Swapping residues in a nanobody against SAB2054

Our target is the UPF0457 protein SAB2054 from Staphylococcus aureus: MAMTVKKDNNEVRIQWRVADIKIPTSEIKNITQDQDIHAVPKLDSKDVSRIGSTFGKTNRVIIDTEDHEYIIYTQNDQKVYNELTK

We start from this nanobody, numbered sequentially along its chain: EVQLLESGGGEVQPGGSLRLSCAASGFTFSSAYMSWYRQAPGKQREWVSTIYSDGGTSYAESVKGRFTISRDNAKNTLYLQMSSLRAEDTAVYYCAKDPEWLNVDEPDDGSWGQGTLVTVKP

A model of the two together, with the target as the first chain:
């Protein structure tokens, strides 16, 4: 099943396989991109959700909240980033 | 077949106003997420504003307080009211139908108009 993202004024919702992740926009501190799929996460106490297959991927979009980091693996990272930052 | 036709572009003095229109057909307009984008010469296309199906709106920081997006679902028409125009607003403006659910693994999944040119004279 395809990974899909929906963004409106109140919520980012990410669906992939059985996962259905809902992130209130008020909780989002930052959204970033990088091309280092092997990058070591910051040493902090945040939980991390990794969404999507890393196979054949070099790019990711990272949604940062106060206590949780959500990482989307995609080669279409610019499209996804643009959608999430609207 | 989704069809989007922009109009209302033209030349205007700095500080002036223009209203852009986008006539839409080939889809259920009232349930669609609709956006305006713009592209200045030599620059990448940039997002300007979105109006959601529930009427909620969002704006790029560079246009907040100056531009207003709106829709008329009875006329299948999207609008962009532009005020306090500046030289840096000169661009071709595009109407777009956004997907409600964006497919992360597809490179393209929106629809675009042909664009209308807005020129703000020095």
């Amino acid at each position: 099943m395809a990974m899909t993202v929906k963004k409106d004024n109140n919520e980012v919702r990410i669906q992939w396989r059985v996962a259905d992740i809902k992130i209130p926009t008020s909780e989002i501190k930052n959204i970033t991109q990088d091309q280092d799929i092997h990058a070591v996460p910051k040493l902090d106490s945040k939980d991390v959700s990794r969404i999507g297959s890393t196979f054949g991927k070099t790019n990711r979009v990272i949604i940062d909240t106060e206590d949780h980091e959500y990482i989307i693996y995609t080669q279409n990272d610019q499209k996804v980033y643009n959608e999430l930052t609207k | 077949e989704v069809q989007l036709l922009e109009s209302g572009g033209g030349e205007v003095q700095p500080g002036g106003s223009l209203r852009l229109s986008c006539a839409a057909s080939g889809f259920t307009f009232s349930s669609a997420y609709m956006s305006w984008y713009r592209q200045a010469p030599g620059k990448q296309r940039e997002w300007v504003s979105t109006i959601y199906s529930d009427g909620g709106t969002s704006y790029a920081e560079s246009v907040k307080g100056r531009f207003t997006i709106s829709r008329d679902n009875a006329k299948n028409t999207l609008y962009l009211q532009m005020s306090s125009l500046r030289a840096e607003d000169t661009a071709v403006y595009y109407c777009a139908k956004d997907p409600e659910w964006l497919n992360v693994d597809e490179p393209d999944d929106g629809s675009w108009g042909q664009g209308t040119l807005v020129t703000v004279k020095p």

All the structures and binding effects here are predicted by computer, and none has been measured in a laboratory.

We begin in the nanobody's CDR3 loop with Trp101→Glu. The tryptophan lies against the target's Thr4, Val5, Lys6, Arg13 and Gln15, all on strands. This mutant is predicted to bind more weakly, so the starting design remains the current lead. The modelled complex is too uncertain to tell us what the glutamate touches, but a small, charged side chain is probably a poor substitute for a broad ring.

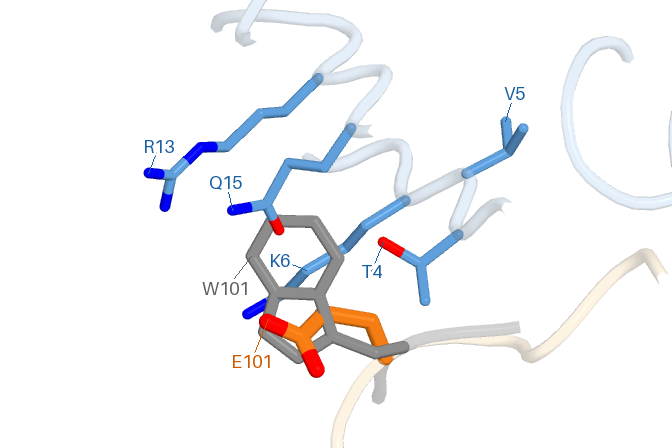
Trp101→Glu, with the old side chain in gray, the new one in orange, and the target's Thr4, Val5, Lys6, Arg13 and Gln15 in blue. Throughout, dashed lines are the polar contacts of just the one model drawn; only those that persist from model to model count as bonds in the text.

Further along the loop comes Val104→Leu. The valine nestles among the target's Met3, Val5, Thr74 and Val80, while its backbone hydrogen-bonds to Thr74, Asn76 and the backbone of Met3. Predicted affinity is far lower, and we keep the valine. No reliable placement emerges for this mutant. Both residues are hydrophobic, so the likely problem is shape: leucine may reach too far for the space available.

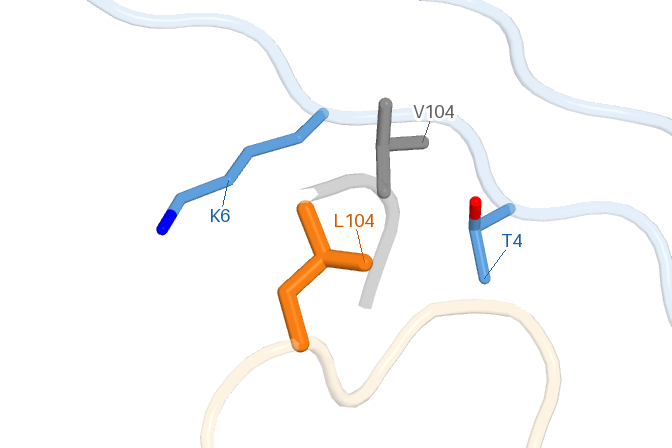
Val104→Leu, with the old binder overlaid on the new pose and the target's Thr4 and Lys6 shown.

Now consider Leu102→Ile, also in CDR3. The leucine pairs its backbone with that of the target's Val5 and rests against Lys79, Val80 and Glu83 on a target helix. Predicted affinity increases, and this mutant becomes the current lead. Isoleucine preserves the backbone bond and the contacts with Val80 and Glu83, and here leans on Val5 in place of Lys79. Its branch close to the backbone favors an extended chain, which may suit pairing with a strand.

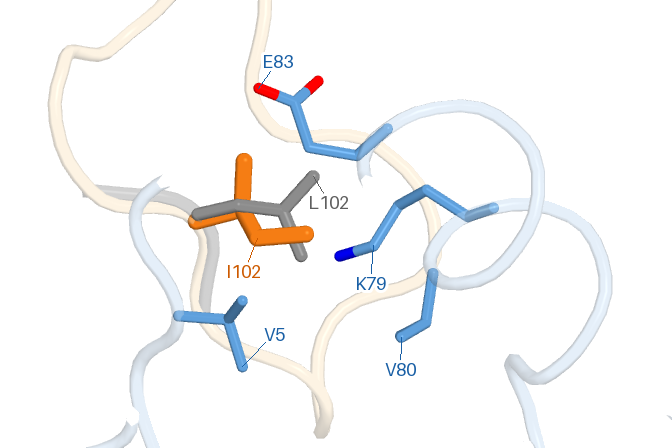
Leu102→Ile beside the target's Val5, Lys79, Val80 and Glu83.

Next door, the swap is Asn103→Ala. The asparagine meets the target through a hydrogen bond from its backbone to Lys79. The mutant is predicted to bind much more weakly, and we set it aside. Its position on the target cannot be trusted, and the old contact does not explain the loss, since alanine has the same backbone. Perhaps the asparagine side chain helps hold the loop in shape.

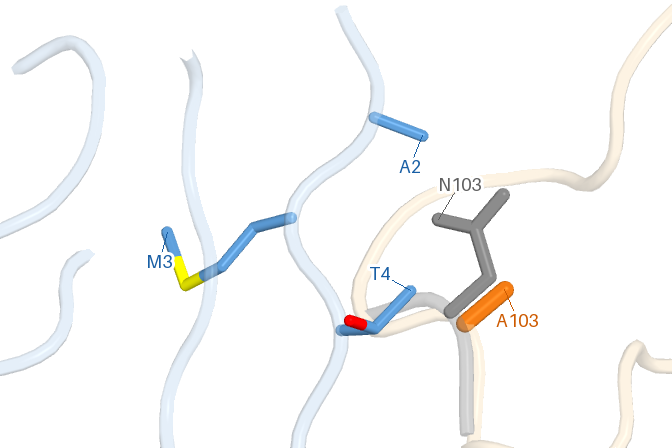
Asn103→Ala with the target's Ala2, Met3 and Thr4.

With Gly110→His we come to a CDR3 residue that has no consistent contact with the target. The mutant is predicted to bind more tightly, so His110 joins Ile102 in the current lead. The histidine only grazes the target's Lys86, and the binder's Glu100 stops resting on the target's Lys6. Those changes hardly account for a gain, although replacing a flexible glycine could steady the loop.

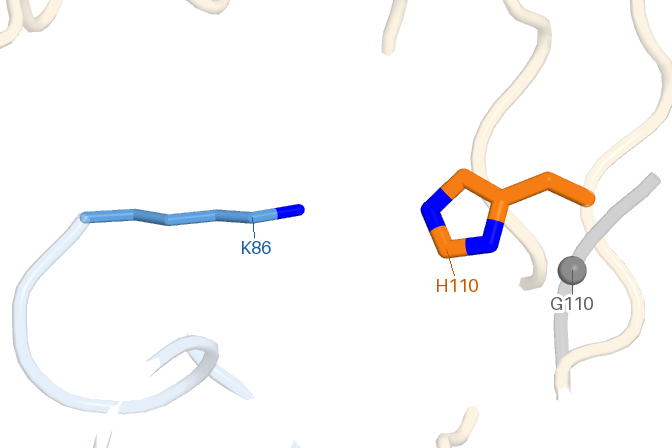
Gly110→His near the target's Lys86.

Asp108→Trp changes a CDR3 aspartate that forms a salt bridge with the target's Lys79. Predicted affinity decreases sharply, and the aspartate stays. Tryptophan makes only glancing contact with that lysine, and the effects spread. The binder's Tyr33, Tyr37 and Tyr52 gain hydrogen bonds, but Tyr52 comes away from the target's Asp8, and the binder's Asp105 loses its bond to the target's Asn76. Removing a favorable charge while adding so much bulk plausibly shifts the whole fit.

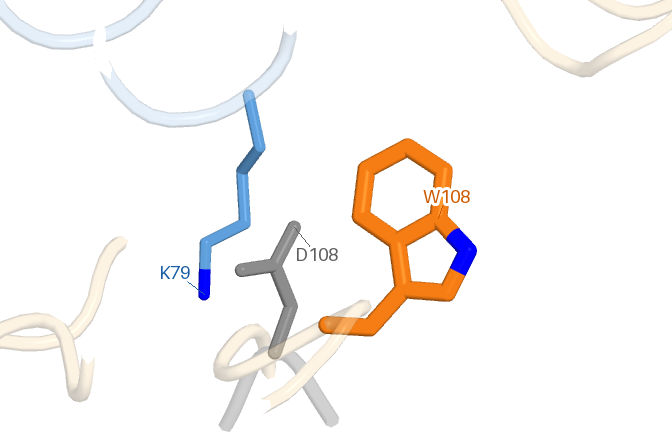
Asp108→Trp with the target's Lys79.

We return to the binder's position 101 for Trp101→Tyr. In the current lead, the tryptophan still covers the target's Thr4, Val5, Lys6, Arg13 and Gln15. Predicted affinity is lower, so the swap is dropped. Tyrosine reaches only Thr4 and Lys6, and the binder's Val104 loses touch with Val5. New hydrogen bonds from the binder's Glu100 and His110 apparently do not compensate. Together with the glutamate result, this suggests that the patch needs the full breadth of tryptophan.

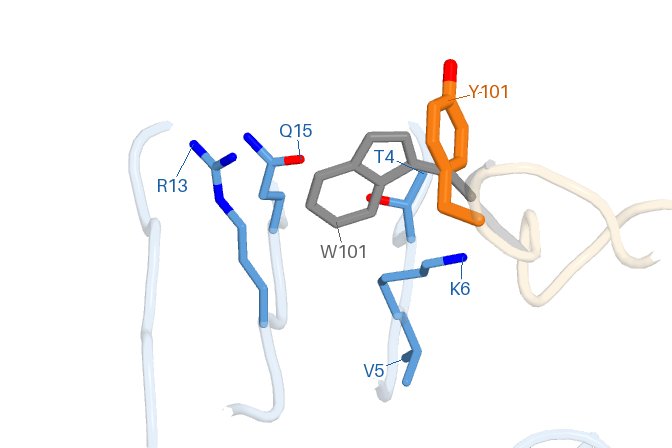
Trp101→Tyr with the target's Thr4, Val5, Lys6, Arg13 and Gln15.

Over in CDR2, we have Tyr52→Arg. The tyrosine hydrogen-bonds to the target's Lys7 and lies against Asp8 and Asn9 in the adjoining loop. This mutant is predicted to bind far more weakly, leaving the current lead unchanged. Arginine merely brushes the target's Asn9 and Lys86. The binder's Tyr33 and Thr50 pick up contacts, while its Ile102 no longer presses on the target's Val5. A flat ring probably fits this loop better than a flexible chain carrying positive charge toward nearby lysines.

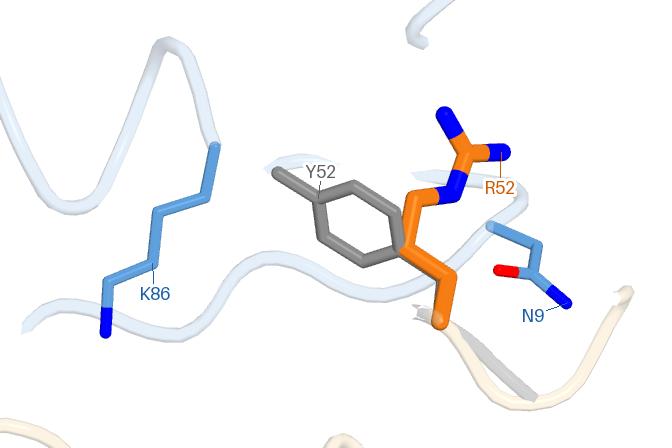
Tyr52→Arg, with the old binder overlaid on the new pose and the target's Asn9 and Lys86 shown.

Also in CDR2 is Asp54→Ser, where the aspartate just reaches the target's Asn9. Predicted affinity is essentially unchanged, and the swap is not carried forward. Serine finds no lasting partner. The binder's Glu100 regains contact with the target's Lys6, while its Ile102 and Val104 stop packing against the target's Val5. These shifts may cancel out, or this position may simply contribute little.

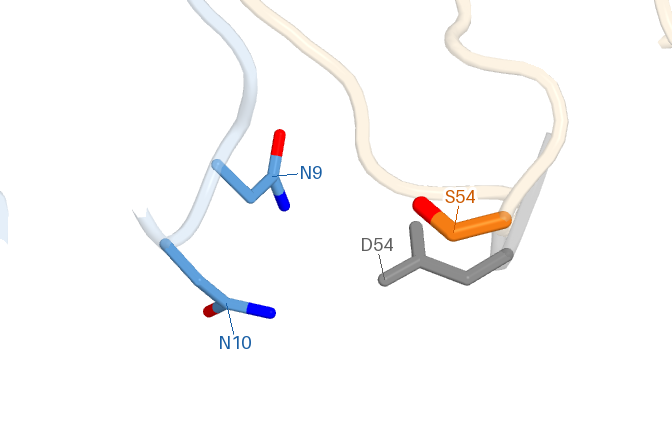
Asp54→Ser near the target's Asn9 and Asn10.

Tyr33→Asp takes us to CDR1, where the tyrosine sits against the target's Asp8. Predicted affinity is slightly higher, and the current lead now carries Asp33 along with Ile102 and His110. The new aspartate forms a salt bridge with the target's Lys6, but also lies close to the negative charge of Asp8. Attraction partly offset by repulsion would explain why the gain is small.

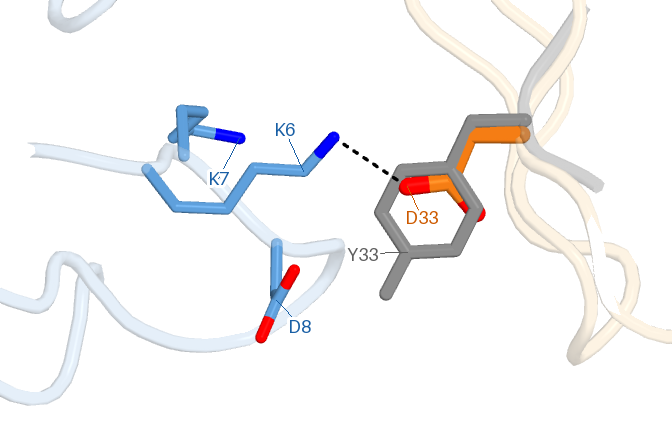
Tyr33→Asp beside the target's Lys6, Lys7 and Asp8.

Back in CDR3, Pro107→Tyr replaces a proline that only skims the target's Lys79. The mutant is predicted to bind about as tightly as the current lead, so proline stays. Tyrosine makes the same faint contact, and the binder's Val104 now also touches the target's Thr4. The added ring seems to have little target surface within reach.

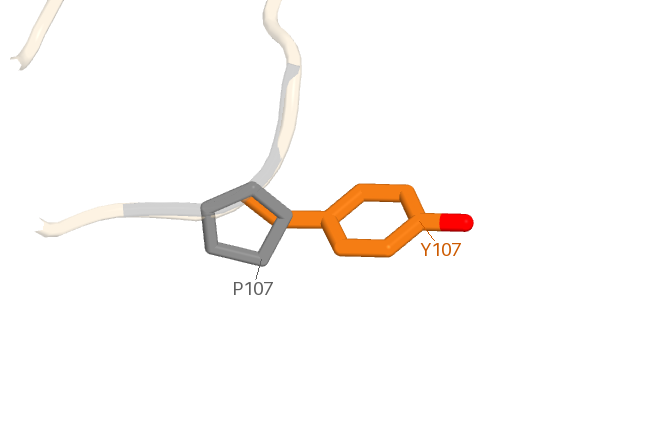
Pro107→Tyr, with no target residue near enough to be drawn.

The neighboring swap is Asp108→Gln. In the current lead, this aspartate is only in marginal contact with the target's Lys79. Predicted affinity decreases slightly, and we retain the aspartate. Glutamine touches Lys79 just as lightly, while the binder's Tyr37 loses its hydrogen bond to the target's Lys86 and the binder's Asp54 draws away from the target's Asn9. Both replacements at position 108 remove the negative charge, so that charge may help modestly, with bulk probably adding to the much larger cost of tryptophan.

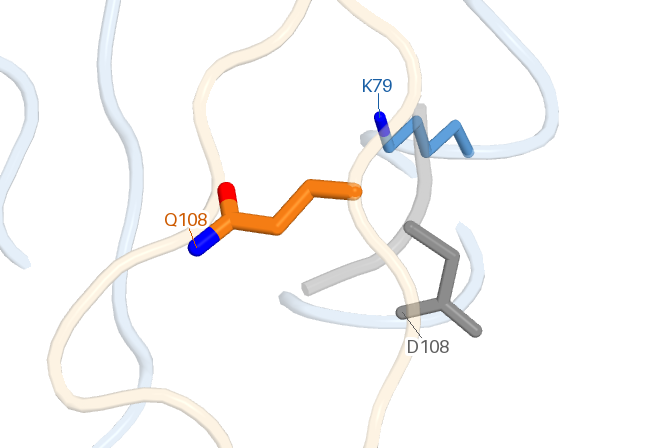
Asp108→Gln with the target's Lys79.

Pro107→Glu puts a negative charge in place of the CDR3 proline that grazes the target's Lys79. Predicted affinity stays about level, and the current lead stands. The glutamate scarcely engages the lysine. Elsewhere, the binder's Asp54 and the backbone of its Val104 gain hydrogen bonds to the target's Asn10 and Lys79, respectively, while its Ile102 loses contact with Lys79. With neither a ring nor a charge making a difference, position 107 probably lies at the fringe of the interface.

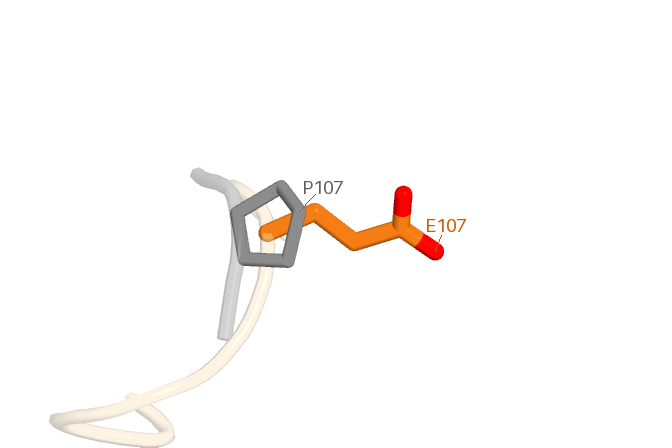
Pro107→Glu, with no target residue close enough to appear.

Now two swaps come together, Tyr52→Trp in CDR2 and Glu106→Ser in CDR3. The tyrosine hydrogen-bonds to the target's Lys7 and rests on Asp8 and Asn9, and the glutamate bonds through its backbone to the target's Lys79. The double mutant is predicted to bind slightly more tightly and becomes the current lead. Tryptophan bonds to the backbone of Lys7, still covers Asp8 and Asn9, and extends to the target's Lys86. Serine preserves the backbone bond to Lys79. The larger ring may help, but neither swap is tested alone, so we cannot assign the credit.

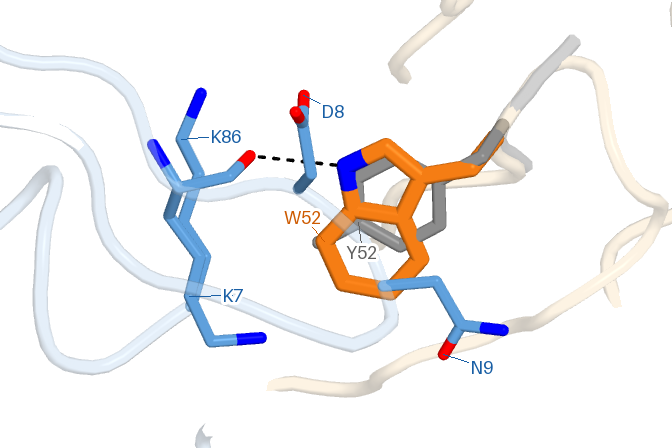
Tyr52→Trp with the target's Lys7, Asp8, Asn9 and Lys86.

The best design overall therefore carries Tyr33→Asp, Tyr52→Trp, Leu102→Ile, Glu106→Ser and Gly110→His. Its interface is modelled with confidence, and it is predicted to bind far more tightly than the starting nanobody.

Here is its sequence: EVQLLESGGGEVQPGGSLRLSCAASGFTFSSADMSWYRQAPGKQREWVSTIWSDGGTSYAESVKGRFTISRDNAKNTLYLQMSSLRAEDTAVYYCAKDPEWINVDSPDDHSWGQGTLVTVKP

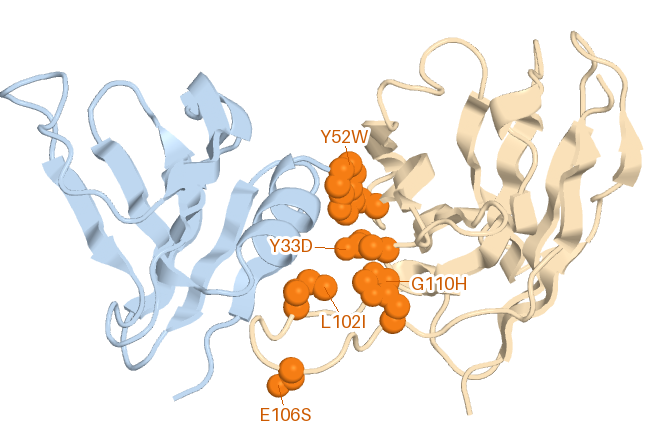
The whole final complex, with the target in pale blue, the binder in pale orange, and the side chains that differ from the start as orange spheres.

So what does this target want from a binder? Above all, the predictions favor a CDR3 that pairs its backbone with the target's Met3 and Val5, with binder positions 101 to 104 at the heart of the interface. They favor a broad tryptophan at 101 across the target's strands, isoleucine at 102 between strand and helix, asparagine at 103, possibly for loop shape, and a compact valine at 104 among mostly hydrophobic neighbors.

Around that core, the predictions favor an aromatic ring at 52 against the target's Asp8 and Asn9, histidine over glycine at 110, and, mildly, aspartates at 33 and 108 near the target's Lys6 and Lys79. The binder's Tyr37, Trp47 and Asp98 engage the target's Lys86 in both the starting and final models, though no swap tests them. Positions 54 and 107 tolerate the replacements tried, without benefit.

The changes to avoid, according to these predictions, are a smaller side chain at 101, alanine at 103, the longer leucine at 104, arginine at 52 and a bulky ring at 108. Even a swap between similar residues deserves care in the core, where modelled binding appears to depend closely on shape.